# Reading an antibody interface on a Streptomyces acyl carrier protein

The binder covers a mostly helical surface of an acyl carrier protein from an unclassified Streptomyces. Acidic and basic side chains are mixed across this surface, with a few aromatic and aliphatic ones among them.

Target sequence: MWDERFEYVLRGSLPYPDVDVEFRTDTDLRDLGLDSLGVVDLLAELEKIYRVNCMDLVLDAENLTRVGDLWQVVRRSREKQRDAAA

Starting antibody Fv: VH: QVQLQQSGPELVRPGASVKISCKASGYTSTEIDFNWVKQRPGQGLEWIGWIFLDDGLSKYNEKFKGKATLTVDKSSSTAFMQLSSLTSEDSAVYFCATSFVQILNYWGQGTTVTVSS VL: DIVMTQAAFSNPVTLGTSASISCRSSKSLLYTSGKNELYWYLQRPGQSPQLLIYRASNRFSGVPDRFSGSGSGTDFALRISRVEAEDVGVYYCGQSLEDPYTFGTGTKLELK

Predicted starting complex, target first:
């Protein structure tokens, strides 16, 4: 499951943030009001916060439609960065 | 609530090393970024680097690579900074601060390091 | 590195009046979604810095509403209405847009 940083960034990136929206792994990003540019902006914010580069994983991004998919991109980018530092 | 407690003042000789600590309390998770900031007497603030408590991932200001080494102990929610090859330029107050999404929200009380010949 | 510029002193102020402190960055601090990565800190004599304002205009928890932040891009200001004696100290702006994080040199608020 994602951490508090992910949830904070996601809530702050919604175009019309409503209170008390519960995010689930199957929540559709477009149902949250994010268009293609909104998703790109969200990824850039996540890259900054998590200090990762998500671009290699985003190139397979036709699967980037759910909140859970976005979290997986972040998590795999962190793992890739740790492996490269070894 | 959230508190950061730093170790006490250090008086050290040139060429020595010193290790100072910063213990976080009042948190319910290990999602803590520790940042270290240097302040020389009568001067401003200089960011040294950050380290994530959960996995030890860190990054340094290039000016402090080779000078500072950051580590964490997850079980005690404590961050450490070791300063090596000390010179008079290293005499300063060193603050730890936590961040949440890169907002430096809570600061420790500072640790004075004095390098004297 | 992003350079943060502040004047060393504010104009001296009388208790109960307003003060304004300026900060300029060498590069725009706007990030995606229009957020400015600009922060204001107060360091009272003998104390550690404390966060006042995050992301240019948001008051941190417990900060009185007489503190307000404004500006965007490269030019920012901190306003203190109804200055109190406990507001004396050095005010730093800082940025977290890019590593290394950098701070202004500080502006000392003085009372007449």
């Amino acid at each position: 499951m994602w951490d508090e940083r992910f949830e904070y960034v996601l809530r702050g990136s919604l175009p019309y943030p409503d209170v008390d929206v519960e995010f689930r792994t199957d929540t559709d990003l477009r149902d949250l009001g994010l268009d293609s540019l909104g998703v790109v902006d969200l990824l850039a914010e996540l890259e900054k916060i998590y200090r990762v580069n998500c671009m290699d994983l985003v190139l397979d991004a036709e699967n980037l439609t759910r909140v859970g998919d976005l979290w997986q991109v972040v998590r795999r980018s962190r793992e890739k960065q740790r492996d490269a530092a070894a | 609530q959230v508190q950061l407690q730093q170790s006490g003042p250090e008086l050290v000789r040139p060429g020595a090393s010193v290790k100072i600590s910063c213990k976080a309390s009042g948190y319910t998770s290990t999602e803590i970024d520790f940042n270290w900031v240097k302040q020389r007497p009568g001067q401003g603030l200089e960011w040294i680097g950050w380290i994530f408590l959960d996995d030890g991932l860190s990054k340094y200001n290039e000016k402090f690579k080779g000078k500072a080494t950051l580590t964490v102990d997850k079980s005690s929610s404590t961050a450490f900074m070791q300063l090596s090859s000390l010179t008079s330029e290293d005499s300063a107050v060193y603050f730890c601060a936590t961040s949440f999404v890169q907002i430096l929200n809570y600061w420790g009380q500072g640790t004075t390091v004095t390098v004297s010949s | 590195d992003i350079v943060m510029t502040q004047a060393a002193f504010s104009n001296p102020v009388t208790l109960g009046t307003s003060a304004s402190i300026s900060c300029r960055s060498s590069k725009s601090l706007l990030y995606t979604s229009g957020k400015n990565e600009l922060y204001w800190y107060l360091q009272r004599p003998g104390q550690s810095p404390q966060l006042l304002i995050y992301r240019a205009s948001n008051r941190f928890s417990g900060v009185p509403d007489r503190f307000s932040g404004s500006g965007s891009g490269t030019d920012f200001a901190l306003r203190i209405s109804r200055v109190e004696a406990e507001d004396v100290g050095v005010y730093y702006c800082g940025q977290s847009l890019e590593d290394p994080y950098t701070f202004g040199t500080g502006t000392k608020l003085e009372l007449k």

Every structure and effect described here comes from computation, and none is confirmed by experiment. Binder residues are marked HC (heavy chain) or LC (light chain), and unmarked residues belong to the target. Numbering runs sequentially along each chain. Each variant is made from, and compared with, the baseline: the best design so far.

## The rim and centre of the helical face

HC D33, in CDR-H1, only grazes target R5. If HC D33→F were made, would predicted binding suffer?

Result: Yes, predicted binding suffers badly, and no reliable pose emerges. So faint a contact does not explain the loss, though an acid may be useful near the target's arginines.

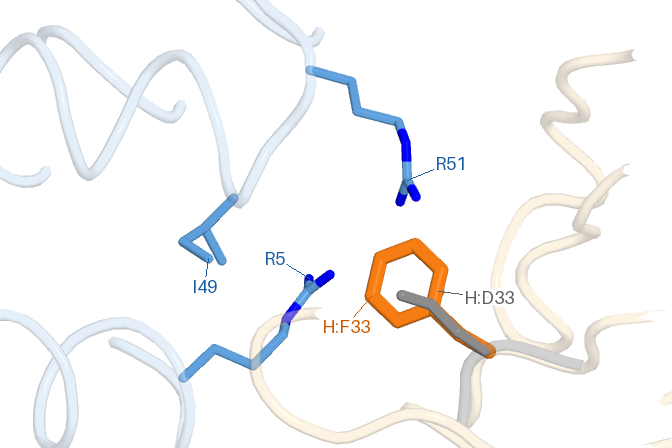
HC D33→F is laid onto the earlier design's pose, with the old side chain gray, the new one orange, and target R5, I49 and R51 blue. Each close-up shows one of several predicted models, with close polar atoms joined by dashes; the description keeps to bonds found in a majority of the models.

LC T32, in CDR-L1, brushes D41, A44 and E45. Would ordering LC T32→S give me a better predicted binder than I have now?

Result: No, an equivalent one is predicted, and the baseline stays. Serine brushes the same residues, while LC K35 gains a salt bridge to E45 and LC Y31 stops packing against A44. Threonine's methyl group seems to matter little.

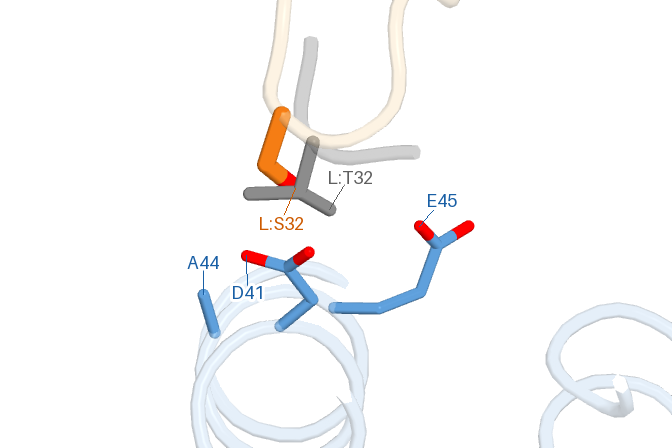
LC T32→S is shown beside target D41, A44 and E45.

HC V101, in CDR-H3, rests against R5, Y8 and I49. LC Y31 lies against A44, E45 and K48 and hydrogen-bonds to the A44 backbone, while LC Y101 hydrogen-bonds to R51. What happens to modelled binding in the HC V101→E / LC Y31→F / LC Y101→W variant?

Result: It is predicted to fall steeply, with no dependable pose. Placing a charge in a nonpolar contact could be costly, as could removing the tyrosine hydroxyls, but these effects cannot be separated.

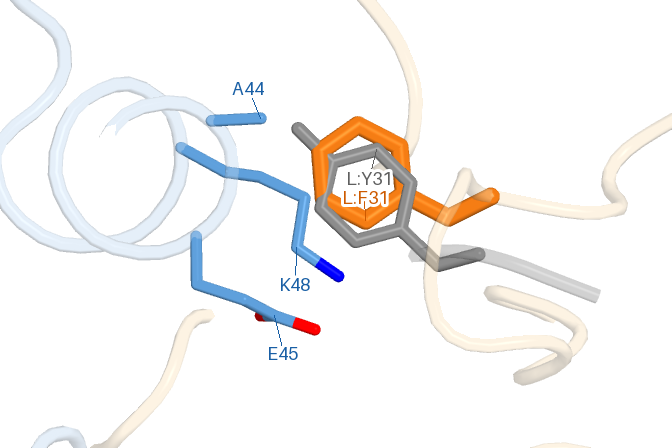
LC Y31→F is shown with target A44, E45 and K48.

HC E31, in CDR-H1, touches D3 despite their shared negative charge. If HC E31→W were made, would predicted binding suffer?

Result: Yes, binding is expected to suffer, and the pose becomes uncertain. Removing the like charge is evidently not enough, perhaps because tryptophan is too bulky for this polar edge.

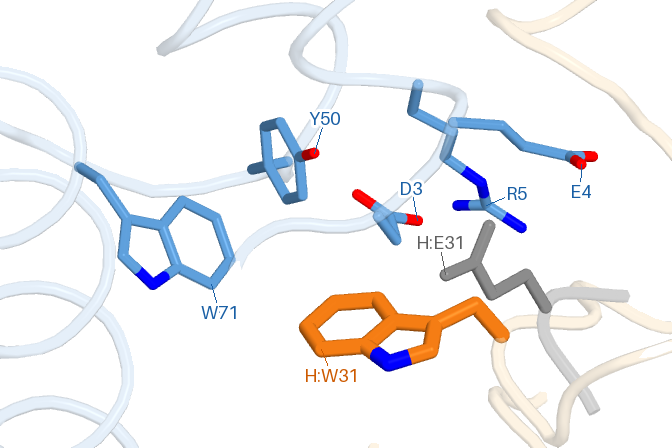
HC E31→W appears among target D3, E4, R5, Y50 and W71.

HC Q102 contacts K48 and I49 and hydrogen-bonds to the side chain and backbone of K48. LC E37 touches K48 close to the like-charged E45, and HC E31 still meets D3. Would ordering HC E31→H / HC Q102→W / LC E37→L give me a better predicted binder?

Result: No, a far worse one is predicted, without a trustworthy pose. Replacing both polar neighbours of K48 with hydrophobic groups may leave its charge poorly accommodated, although any of the swaps could contribute.

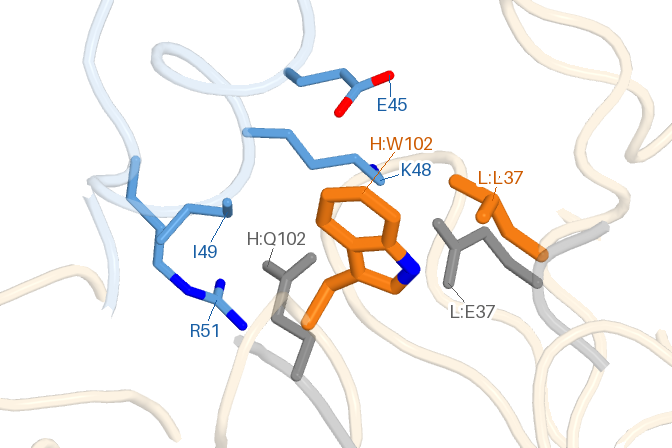
HC Q102→W / LC E37→L is drawn with target E45, K48, I49 and R51.

## CDR-L1 and the heavy-chain loops

The baseline is still the starting design, with LC T32 skimming D41, A44 and E45. What happens to modelled binding in the LC T32→R variant?

Result: It is predicted to go up, and this variant becomes the baseline. The arginine forms a salt bridge with E47. Its length and positive charge probably let it use an acid that neither threonine nor serine reaches.

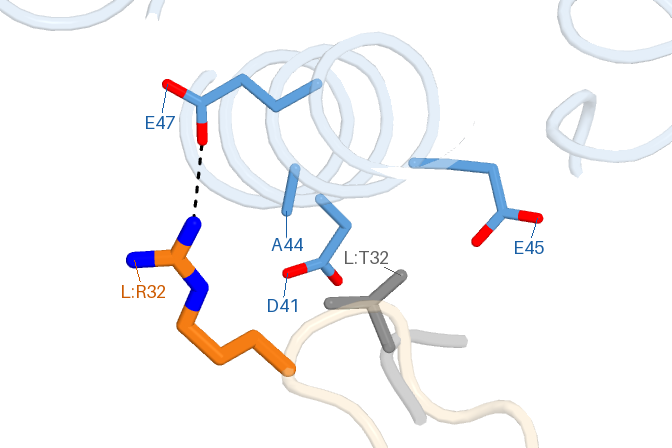
LC T32→R is shown with target D41, A44, E45 and E47.

HC E31 now touches D3, E4 and R5 and hydrogen-bonds to the E4 backbone. HC F100 lies against E4, R5 and Y8, and LC E37 forms a salt bridge with K48. If HC E31→D / HC F100→W / LC E37→R were made, would predicted binding suffer?

Result: Yes, predicted binding suffers severely, and no pose is convincing. Arginine may repel K48, and the larger ring may crowd the surface around Y8, but neither idea is tested alone.

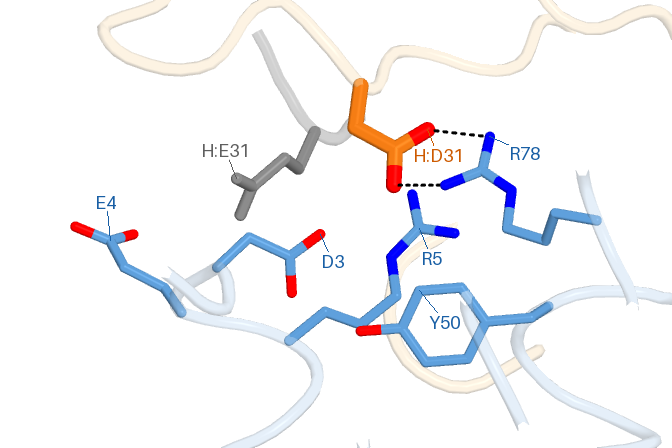
HC E31→D appears with target D3, E4, R5, Y50 and R78.

HC E31 sits by the acids D3 and E4, HC V101 against R5, Y8 and I49, and HC Q102 against K48 and I49. Would ordering HC E31→T / HC V101→P / HC Q102→Y give me a better predicted binder?

Result: Yes, a better one is predicted, and all three swaps enter the baseline. HC T31 touches E4 and R5 and hydrogen-bonds to E4, as HC S29 now does. HC P101 rests on Y8, and HC Y102 hydrogen-bonds to it. Relief of charge repulsion and a stiffer CDR-H3 may together outweigh the lost polar contacts with K48 and A44.

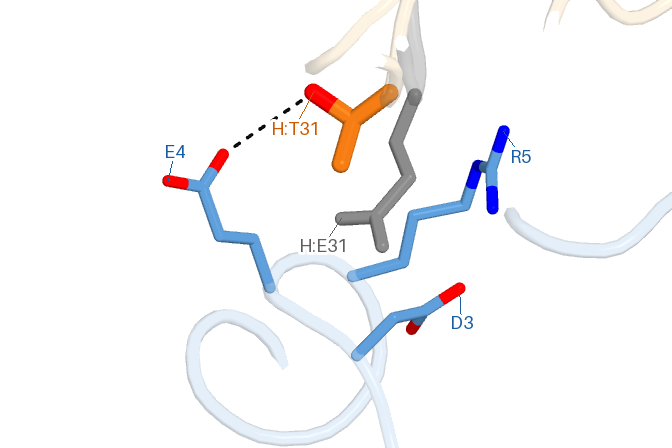
HC E31→T is shown beside target D3, E4 and R5.

HC F52, in CDR-H2, lies among R5, Y50, R51 and R78. HC Y102 hydrogen-bonds to Y8, and LC N36 has no consistent target contact. What happens to modelled binding in the HC F52→Q / HC Y102→A / LC N36→I variant?

Result: It is predicted to rise, and these swaps are carried forward. HC Q52 hydrogen-bonds to R78, while HC A102 and LC I36 make no lasting contact. LC Y31 regains its bond to the A44 backbone but loses one to E47, and LC K35 loses a salt bridge to E45. A polar amide may suit the arginine-rich patch better than a phenyl ring, though its share of the gain is unknown.

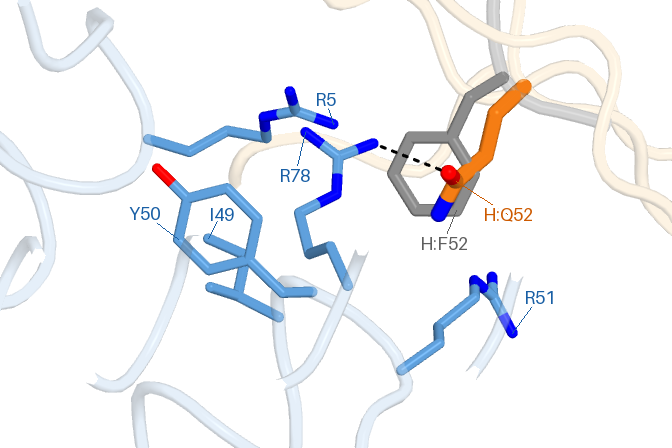
HC F52→Q is drawn among target R5, I49, Y50, R51 and R78.

## Around target Y8 and E45

HC F100 spans E4, R5, Y8 and I49, HC P101 rests on Y8, and HC N105 has no regular partner on the target. If HC F100→N / HC P101→V / HC N105→E were made, would predicted binding suffer?

Result: Yes, binding is expected to weaken. HC N100 hydrogen-bonds to E4 and, through its backbone, to R5. HC V101 still meets Y8, HC E105 finds no partner, and HC T31 trades E4 for D3. The new polar bonds plausibly fail to replace the ring's broad packing, although the other swaps may contribute.

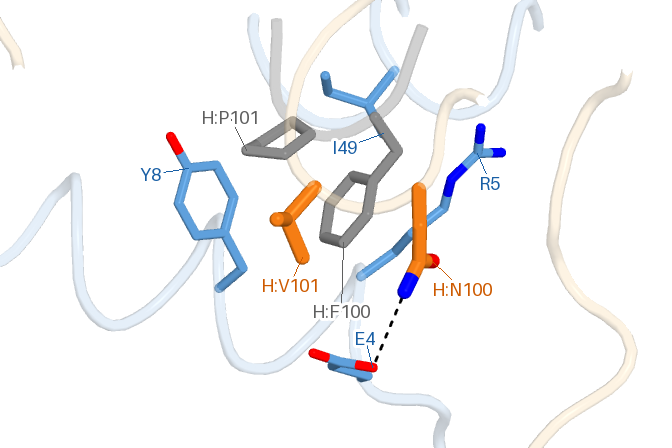
HC F100→N / HC P101→V is shown with target E4, R5, Y8 and I49.

In this baseline HC D33 forms a salt bridge with R51, which HC S99 just brushes, and HC F100 covers E4, R5, Y8 and I49. Would ordering HC D33→I / HC S99→A / HC F100→Y give me a better predicted binder?

Result: No, a much worse one is predicted. HC I33 and HC A99 only graze the target. HC Y100 touches and hydrogen-bonds to E4 but gives up the other packing, and HC Q52 releases R78. Losing both the acid beside R51 and the ring's contact with Y8 and I49 is a likely cause.

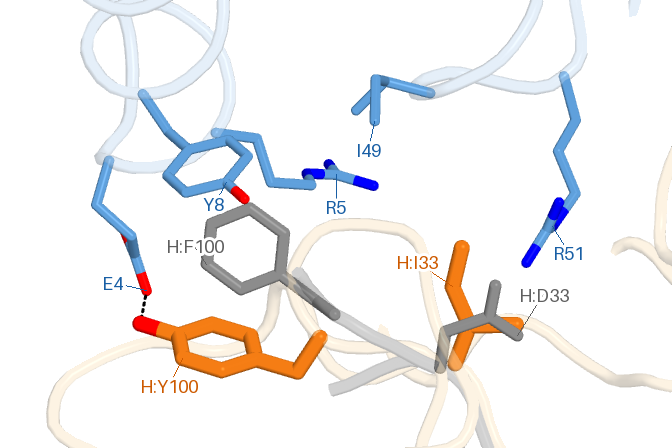
HC D33→I / HC F100→Y appears with target E4, R5, Y8, I49 and R51.

LC R55, in CDR-L2, forms a salt bridge with E45. What happens to modelled binding in the LC R55→T variant?

Result: It is predicted to go down. Threonine makes no sustained contact, and LC K35 pairs with E45 instead. Because this swap is made alone, it suggests that the long, positive arginine supplies something the lysine cannot fully replace.

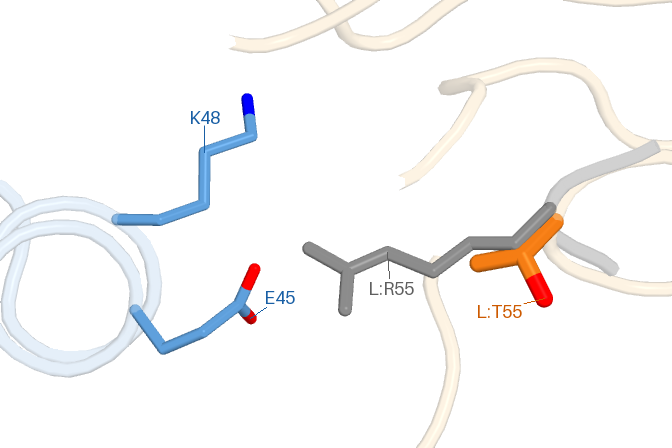
LC R55→T is shown near target E45 and K48.

## Around target K48, R51 and the flanking helices

HC L57 touches Q81, LC R32 rests on A44 and pairs with E47, and LC L97 scarcely reaches K48. If HC L57→F / LC R32→S / LC L97→D were made, would predicted binding suffer?

Result: Yes, predicted binding suffers greatly. HC F57 spreads over V52, R78, Q81 and R82, and LC D97 gains a salt bridge and a backbone hydrogen bond to K48. However, the E47 bridge disappears, HC D33 shifts from R51 to R5, and HC D54 loses its bridge to R78. The lost pairings appear to matter more than the added contacts.

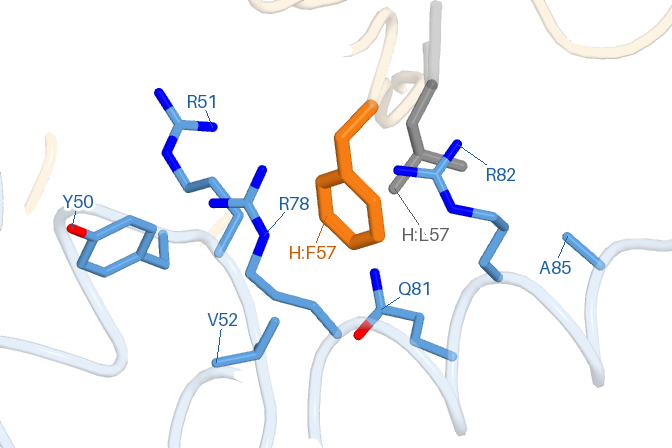
HC L57→F is drawn with nearby target residues, including V52, R78, Q81 and R82.

HC T31 touches D3, E4 and R5 and hydrogen-bonds to E4. HC D33 pairs with R51, and the backbone of LC S96 hydrogen-bonds to K48. Would ordering HC T31→S / HC D33→E / LC S96→D give me a better predicted binder?

Result: No, a comparable one is predicted, so the baseline is kept. HC S31 retains only the R5 contact, while HC E33 preserves the R51 bridge. LC D96 keeps the backbone bond and, along with LC E37, forms a salt bridge with K48. Gains there may offset losses around E4.

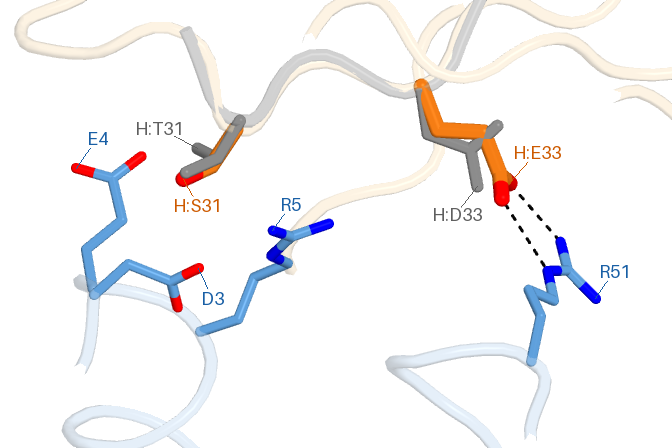
HC T31→S / HC D33→E is shown with target D3, E4, R5 and R51.

HC P101 sits on Y8, LC R32 engages A44 and E47, and LC S33 touches and hydrogen-bonds to E45. What happens to modelled binding in the HC P101→L / LC R32→S / LC S33→V variant?

Result: It is predicted to drop sharply, leaving no reliable pose. The light-chain swaps remove groups that bond to the target's acids, and leucine may fit poorly against Y8, but the cause remains uncertain.

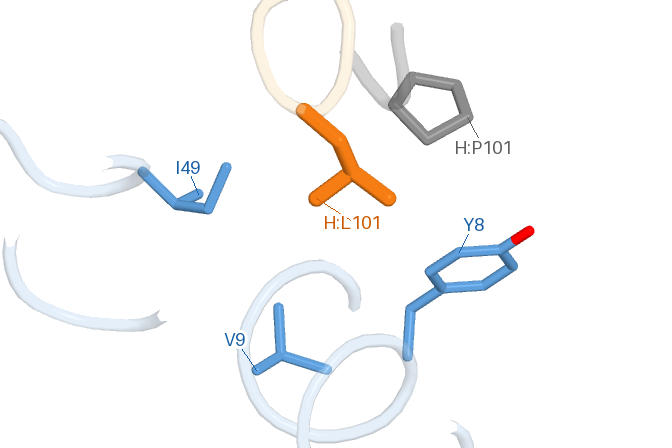
HC P101→L appears beside target Y8, V9 and I49.

HC D33 pairs with R51, HC N35 lightly contacts the same arginine, and LC S96 bonds to K48 through its backbone. If HC D33→F / HC N35→D / LC S96→V were made, would predicted binding suffer?

Result: No, it is expected to hold steady, and the baseline is unchanged. HC F33 lies against Y50 and R51, HC D35 takes over the salt bridge, and LC V96 keeps the backbone bond. HC S99 gains a hydrogen bond to R51, while some contact with E4 is lost. The relocated acid may explain why HC D33→F is tolerated here, although the baseline also differs from the one in which it was tried alone.

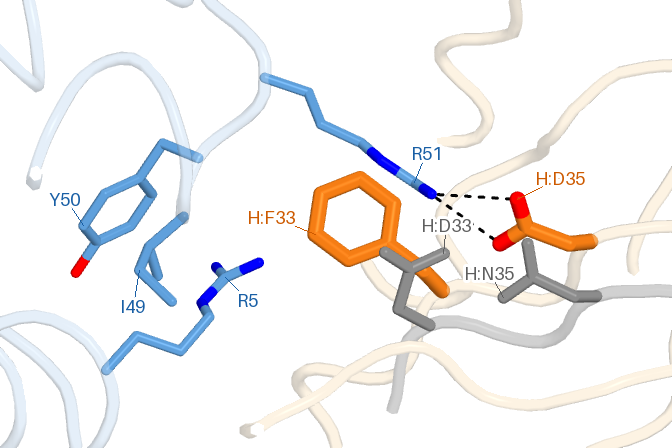
HC D33→F / HC N35→D is drawn with target R5, I49, Y50 and R51.

## The whole interface

The best design overall carries HC E31→T / HC F52→Q / HC V101→P / HC Q102→A / LC T32→R / LC N36→I. It is predicted to bind far better than the start, with a confidently modelled interface.

Final sequence: VH: QVQLQQSGPELVRPGASVKISCKASGYTSTTIDFNWVKQRPGQGLEWIGWIQLDDGLSKYNEKFKGKATLTVDKSSSTAFMQLSSLTSEDSAVYFCATSFPAILNYWGQGTTVTVSS VL: DIVMTQAAFSNPVTLGTSASISCRSSKSLLYRSGKIELYWYLQRPGQSPQLLIYRASNRFSGVPDRFSGSGSGTDFALRISRVEAEDVGVYYCGQSLEDPYTFGTGTKLELK

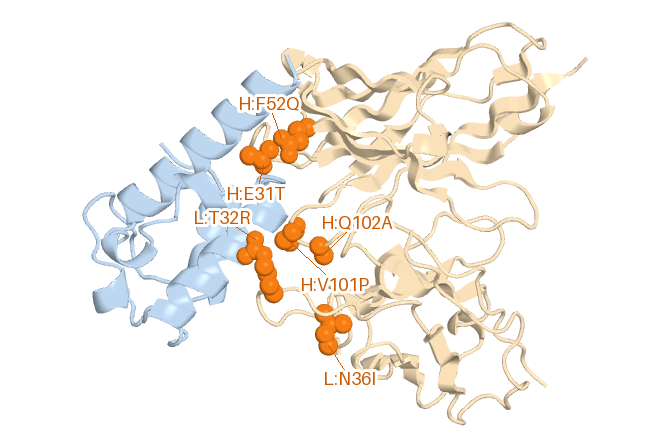
The final complex shows the target in pale blue and the binder in pale orange, with side chains that differ from the start as orange spheres.

The predictions favor a binder that matches the target's charges patch by patch. The clearest evidence, from single swaps, supports long, positive side chains at LC 32 and LC 55, facing E47 and E45. Target R51 appears to want a nearby acid, at HC 33 or possibly HC 35. HC D54 and HC D55 pair with the arginine patch of R5, R78 and R82, though neither is varied.

Combined swaps point more tentatively to a small hydroxyl-bearing residue at HC 31 beside E4, glutamine at HC 52 beside R78, and phenylalanine at HC 100 with a compact proline at HC 101 over Y8. They also favor keeping the hydrogen-bonding side chains of LC Y31, LC S33 and LC Y101. LC 96 bonds through its backbone and seems more tolerant.

The predictions disfavor tryptophan at HC 31, shortening the light-chain arginines that face the target's acids, and leaving R51 without an acidic partner. Every variant that replaces HC F100 or LC E37 also fares worse, always alongside other swaps. Added contacts are a poor guide when they come at the cost of established salt bridges or the packing over Y8 and I49.